The target is the bacterial small ribosomal subunit protein bS18: MAFRNSRNQGKKKRGTKRIRRRKLCPFTSDPQLAEALNYKNPKLLRRFISERGRIIPRRISGVNTSYQRKLSREIKRARVLALVPFTTVKY

The starting binder is a nanobody (VHH), numbered sequentially along its chain: QVQLQESGGGLVQPGGSLRLSCAASGSVSNVFRNGWYRQDPGKGRELVALIYRRDYPAYAGSVKGRFTISRDNAKNTVYLEMSSLKPEDTAVYYCNAAYYGYDDSAWIFWGQGTQVTVSS

Backbone model:
Amino acid sequence: MAFRNSRNQGKKKRGTKRIRRRKLCPFTSDPQLAEALNYKNPKLLRRFISERGRIIPRRISGVNTSYQRKLSREIKRARVLALVPFTTVKY
Amino acid sequence: QVQLQESGGGLVQPGGSLRLSCAASGSVSNVFRNGWYRQDPGKGRELVALIYRRDYPAYAGSVKGRFTISRDNAKNTVYLEMSSLKPEDTAVYYCNAAYYGYDDSAWIFWGQGTQVTVSS
């Protein structure tokens, strides 16, 4: 009991509803968006990067596994080329 | 805690229009994305529209050109303007908000849904 339940207030994980959707992934739902998924399109990539510069996890963005791998690769390439930010730490 | 409440659903004729609203209450900082989804009875939810930070939208192909998502940050409300409605748009429509905080906390909150029925 020791607190699985209280970790759900303001929840980030297990308390979020699991959604089983064929069409929840943005890239599956919009093939033109999928074609634009590359490091040369930082405007698209930034939709999947947090204010802190972290790549948004798939449980939150809804991106499926295969597109999440491609997205991560293209963001990392864009970071090396200074087109999108790296993760920062704020105090 | 964020609470989302949809409104604006109803019965409409084919070709008609509706505006759905999704009002957020509670602490609403750190929203990176809002979305509208829909669900037929006995089927899973499908994505309809997203709006990201800086009000950049995305749409499912089946609604592109007919639906418009927008956000009023002063009212903490997201809208889905639906036009040229078809019987296949009949569904329960849900809004959600995805939060990703500076401490890497992450949340998805869903509304309870509003029914849209497009029928002669």
């Amino acid at each position: 009991m020791a607190f699985r339940n209280s970790r759900n207030q303001g929840k980030k994980k297990r308390g979020t509803k699991r959604i089983r959707r064929r069409k929840l992934c943005p890239f599956t739902s919009d093939p033109q968006l999928a074609e634009a998924l590359n490091y040369k399109n930082p405007k698209l990539l930034r939709r999947f990067i947090s204010e802190r510069g972290r790549i948004i996890p798939r449980r939150i963005s809804g991106v499926n596994t295969s597109y999440q791998r491609k997205l991560s690769r293209e963001i990392k390439r864009a970071r090396v080329l200074a087109l999108v930010p790296f993760t920062t730490v704020k105090y | 805690q964020v609470q989302l409440q949809e409104s604006g659903g109803g019965l409409v004729q084919p070709g008609g229009s509706l505006r759905l609203s999704c009002a957020a209450s509670g602490s609403v900082s750190n929203v990176f994305r809002n979305g509208w989804y829909r669900q037929d009875p006995g089927k899973g939810r499908e994505l309809v529209a997203l709006i990201y930070r800086r009000d950049y939208p995305a749409y499912a192909g089946s609604v592109k050109g007919r639906f418009t998502i927008s956000r009023d940050n002063a009212k903490n409300t997201v809208y889905l303007e639906m036009s040229s409605l078809k019987p296949e748009d009949t569904a329960v429509y849900y809004c959600n908000a995805a939060y990703y905080g500076y401490d890497d906390s992450a949340w998805i909150f869903w509304g309870q849904g509003t029914q849209v029925t497009v029928s002669s």

Every structure and binding outcome here is computed, not measured.

Q: What does F32L, in CDR1, do?

A: It brings a predicted loss. Binder F32 rests against target I56 and I60, and the leucine mutant cannot be placed reliably. The larger ring may fill this hydrophobic patch better.

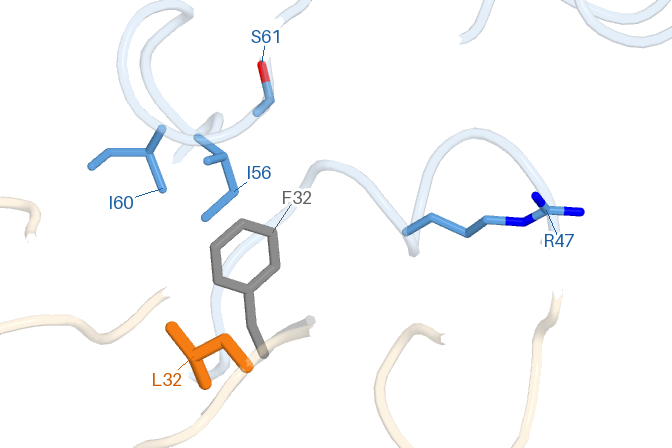
F32L overlaid on the earlier pose near target I56 and I60, with the old side chain gray, the new one orange and target residues blue. Each close-up shows one of several predicted models, with close polar atoms joined by dashes; only those that persist from model to model count as bonds in the text.

Q: How does Y56H+Y100T fare?

A: It ranks lower than the start. Binder Y56, in CDR2, lies against target K43 and R47, while Y100, in CDR3, covers target S50, I56 and P57. With both side chains smaller, no dependable pose emerges, though either mutation could be responsible.

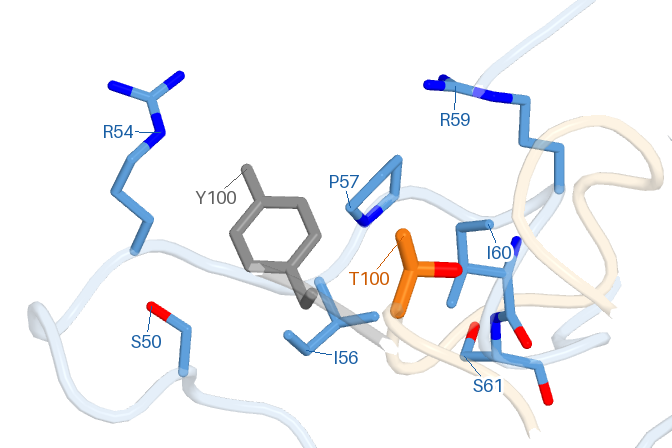
Y100T overlaid on the earlier pose near target S50, I56 and P57.

Q: What about Y52P+S105D?

A: This mutant scores below the start. Binder Y52, in CDR2, touches target R47 and F48, whereas S105, in CDR3, has no stable partner. The mutant's placement is uncertain. Proline removes the ring and constrains the backbone, a plausible but unisolated cause.

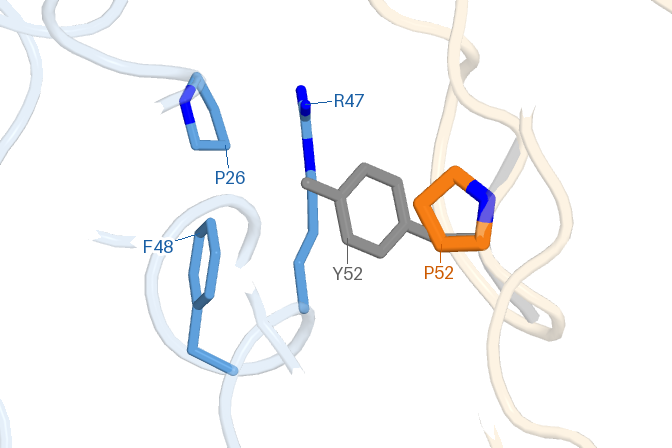
Y52P overlaid on the earlier pose near target R47 and F48.

Q: What follows from Y52F+A98R?

A: A large predicted gain makes this the running best. Binder F52 keeps the ring against target R47 and F48. In CDR3, A98 only grazed target I60, but R98 lies against it and hydrogen-bonds to its backbone, a bond binder R33 gives up. Binder Y56 and A58 also gain contact with target L44 and L33 respectively, and binder Y59 bonds to target D30 through its backbone. Arginine's reach probably helps, but neither mutation is tested alone.

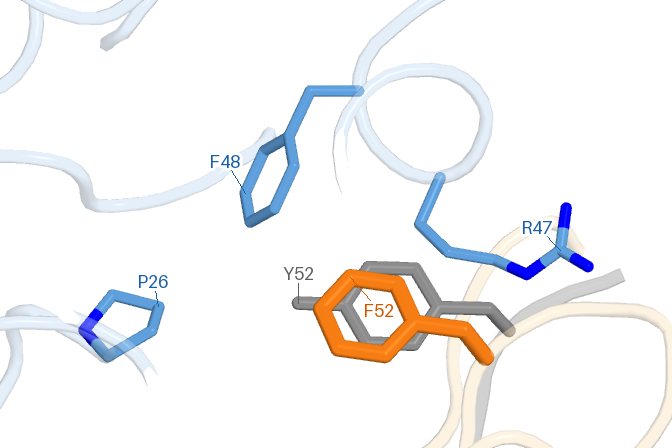
Y52F beside target P26, R47 and F48.

Q: How does Y102R, in CDR3, compare?

A: It ranks higher and is carried forward. The tyrosine leaned on target R52; the arginine hydrogen-bonds to that residue through backbone and lies against target E51. Binder K64 also reaches target Q32. A positive side chain plausibly suits the acidic E51, and later models show a salt bridge between them.

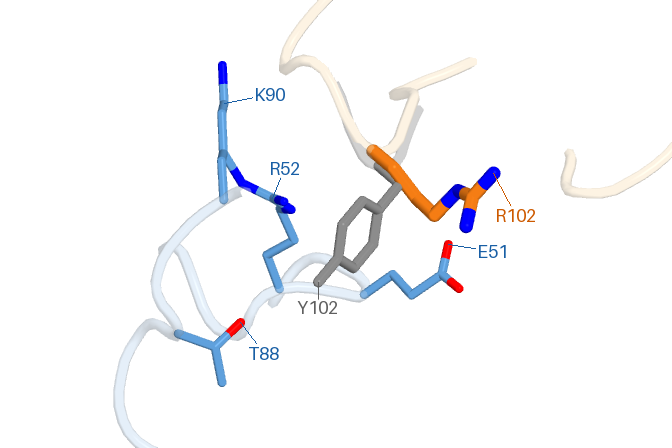
Y102R beside target E51, R52 and K90.

Q: What happens with R53Y+R54D+Y56F, all in CDR2?

A: The mutant is predicted to bind more tightly and becomes the running best. Binder R53 and R54 both held positive charge near target R47. Now Y53 lies against that arginine and D54 forms a salt bridge with it. Y53 keeps the hydrogen bond to the target's R46 backbone but loses the one to I49, and F56 retains target R47 while releasing K43 and L44. Replacing repulsion with attraction likely outweighs the lost contacts, although the three mutations share the credit.

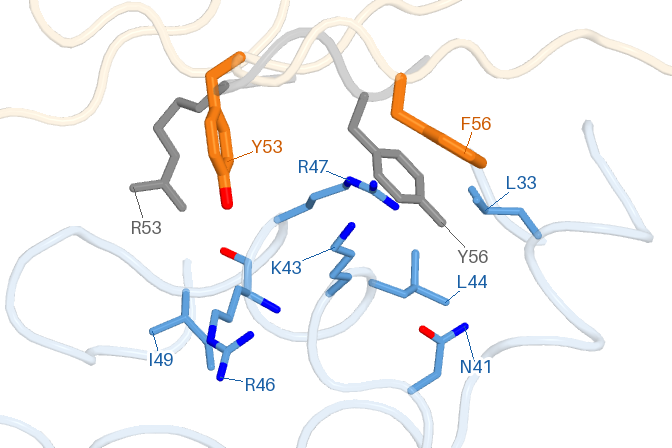
R53Y and Y56F near target K43, L44, R46, R47 and I49.

Q: Where does F56E+R98S+Y100R rank?

A: Lower than the running best. Binder E56 still touches target R47, but S98 loses the hydrogen bond to the target's I60 backbone, which binder R33 picks up. Binder R100 leaves target S50 and P57 and only brushes E51. Binder F32 also slips off target I60. Poorer coverage of this patch may explain the result.

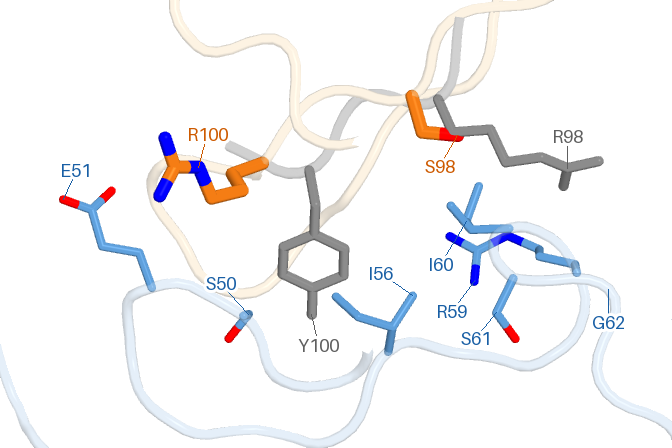
Y100R and R98S near target S50, E51 and I60.

Q: What is the effect of L50K, in CDR2?

A: It causes a large predicted loss. Binder L50 sits on target P26, and the lysine mutant has no trustworthy pose. Burying a charge against proline's nonpolar ring is probably costly.

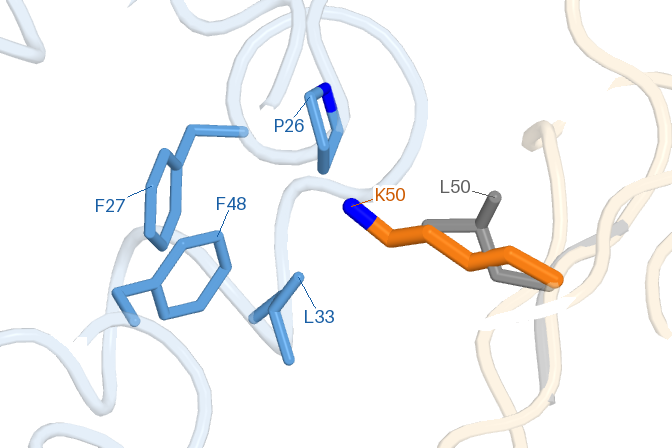
L50K overlaid on the earlier pose near target P26, F27 and F48.

Q: How does F32L+R102N do?

A: It scores far below the running best. The binder adopts a different pose, in which L32 scarcely reaches target I56 and I60. Binder N102 gives up the salt bridge with target E51 and makes a backbone hydrogen bond with target R47 instead. F32L was already unfavorable alone in the starting design, so the share due to R102N is unclear.

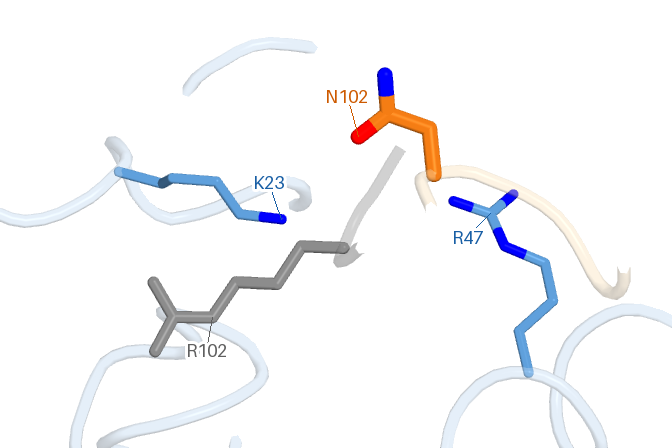
R102N near target K23 and R47, with the old binder overlaid on the new pose.

Q: What does D54H do?

A: The mutant is predicted to bind much more weakly. Histidine lacks the negative charge that pairs binder D54 with target R47, and no reliable pose is found. Since this is the only mutation, it suggests that the salt bridge matters.

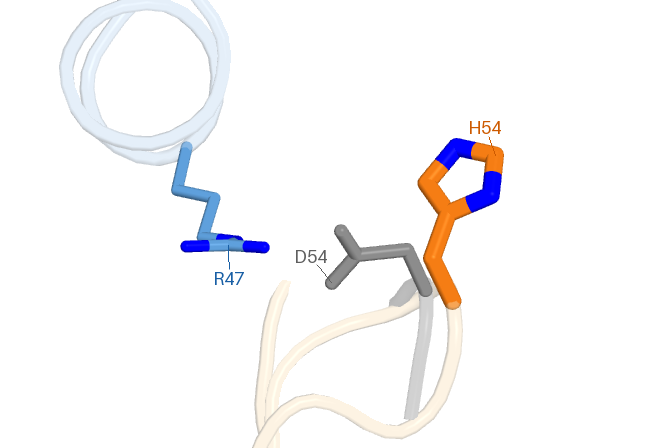
D54H overlaid on the earlier pose beside target R47.

Q: And R33I, in CDR1?

A: It ranks lower. Binder R33 hydrogen-bonds to the backbone of target S61, whereas isoleucine makes no lasting contact. Binder R98 picks up a bond to S61, but binder D104 loses its salt bridge with target R52. A long hydrogen-bond donor seems better suited here.

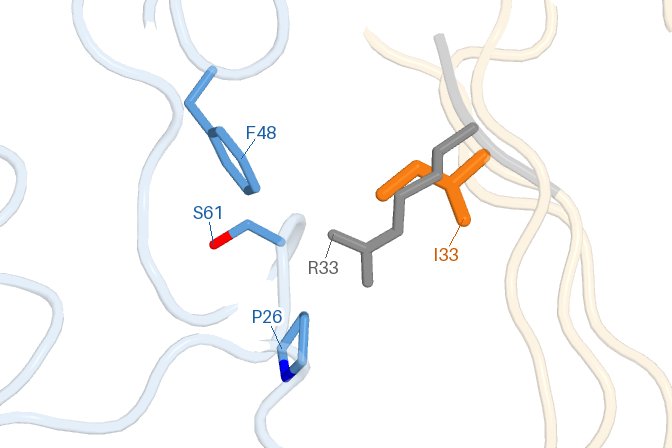
R33I near target P26, F48 and S61.

Q: How does F56I compare?

A: It scores about level with the running best, which keeps F56. Both side chains lie against target R47, and binder F52 and Y53 add contacts with target L33 and R46 respectively. An aromatic ring appears unnecessary at this position.

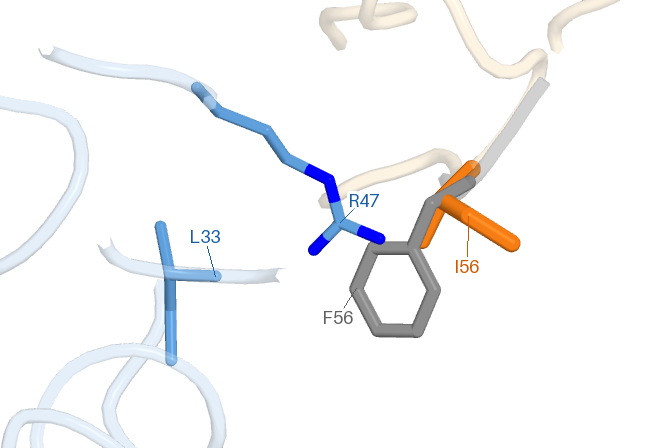
F56I near target L33 and R47.

Q: What comes of A106Y, in CDR3?

A: The result is a predicted loss. Alanine touches target I60, and tyrosine extends to target R59 as well. Binder Y100 also gains contact with I60, but binder I108 loses it. The ring may crowd its neighbor, though the contacts do not clearly explain the loss.

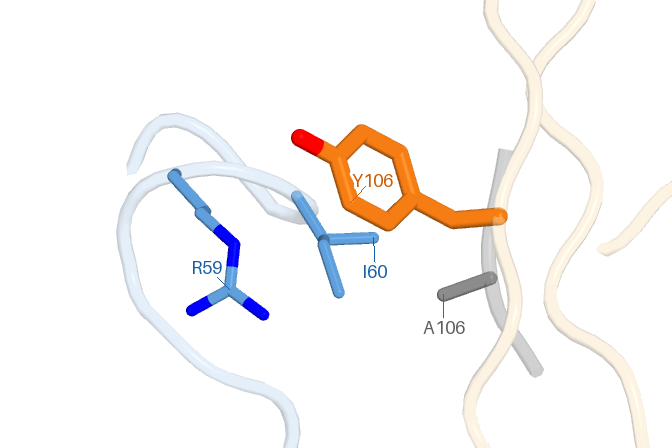
A106Y beside target R59 and I60.

Q: How does F56Y+D104Y fare?

A: It scores below the running best. Binder position 56 stays against target R47. In CDR3, D104 formed salt bridges with target R52 and R54, while Y104 merely rests on R54. Losing that charge pairing is the likelier cause, although the hydroxyl restored at 56 may contribute.

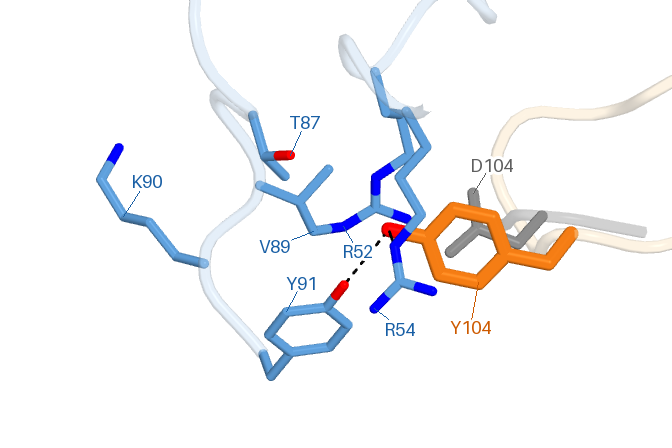
D104Y near target R52, R54 and K90.

Q: What about R33M+Y59N+R98N?

A: This mutant is predicted to bind more weakly. In CDR2, binder N59 preserves the backbone hydrogen bond to target D30. Binder M33 touches target S61 without arginine's hydrogen bond, and N98 only skims target I60. Losing both arginines' bonds to the target backbone probably hurts, but the effects cannot be separated.

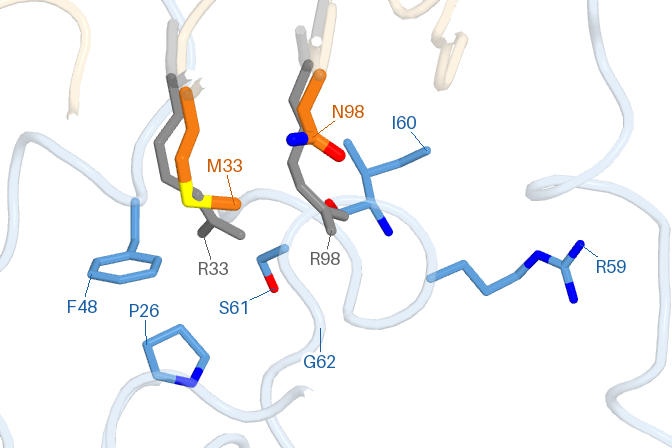
R33M and R98N near target I60 and S61.

Q: Where does F52D+A106L+I108Y rank?

A: Far lower than the running best. Binder F52 lay against target R47 and F48, and A106 and I108, in CDR3, against target I60. The mutant yields no credible pose. A charge beside F48 or extra bulk around I60 could each be responsible.

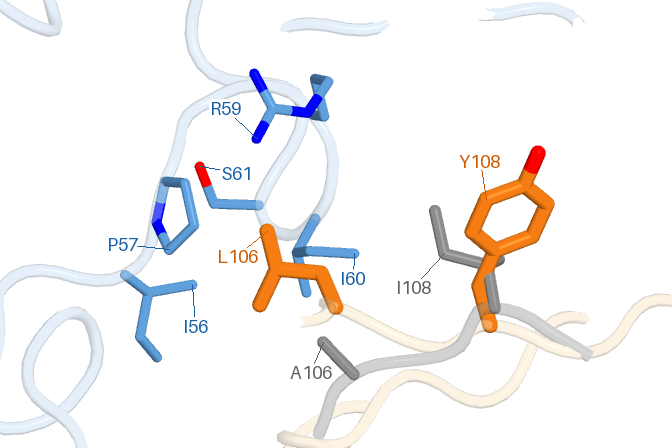
I108Y and A106L overlaid on the earlier pose near target P57, R59 and I60.

The best design overall carries Y52F+R53Y+R54D+Y56F+A98R+Y102R. It scores far above the start, and its interface is predicted with confidence.

Final sequence: QVQLQESGGGLVQPGGSLRLSCAASGSVSNVFRNGWYRQDPGKGRELVALIFYDDFPAYAGSVKGRFTISRDNAKNTVYLEMSSLKPEDTAVYYCNARYYGRDDSAWIFWGQGTQVTVSS

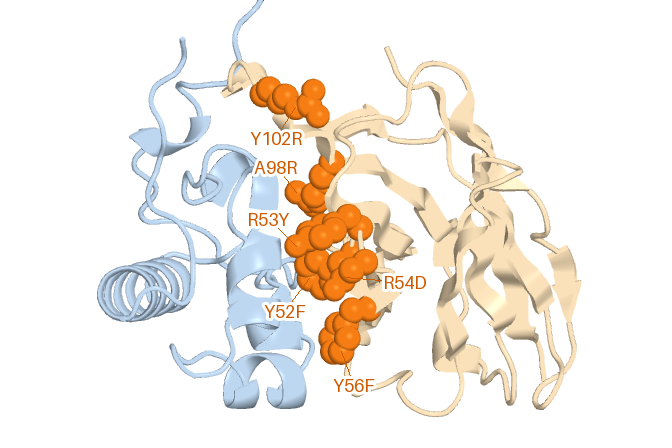
The final complex, with the target pale blue, the binder pale orange and side chains that differ from the start as orange spheres.

Against this target, the predictions favor charges matched to their local partners: aspartate at binder 54 for target R47, aspartate at 104 for target R52 and R54, and arginine at 102 for target E51. They also favor arginines at binder 33 and 98, long enough to hydrogen-bond to the target backbone at S61 and I60.

Around these, the preferred packing puts binder F32 on target I56 and I60, L50 on target P26, F52 on target R47 and F48, Y53 on target R47, and Y100 on target S50 and P57. Binder 56 accepts phenylalanine or isoleucine, while A106 and I108 fit together against target I60. Framework contacts with target L24, S29 and D30 complete the modelled interface, but their side chains are untested.

The predictions argue against lysine at binder 50, a smaller residue at 32, extra bulk at 106 and removal of the paired charges. With less certainty, since those mutations come in groups, they also discourage positive charge beside target R47 and giving up the rings at binder 52 or 100.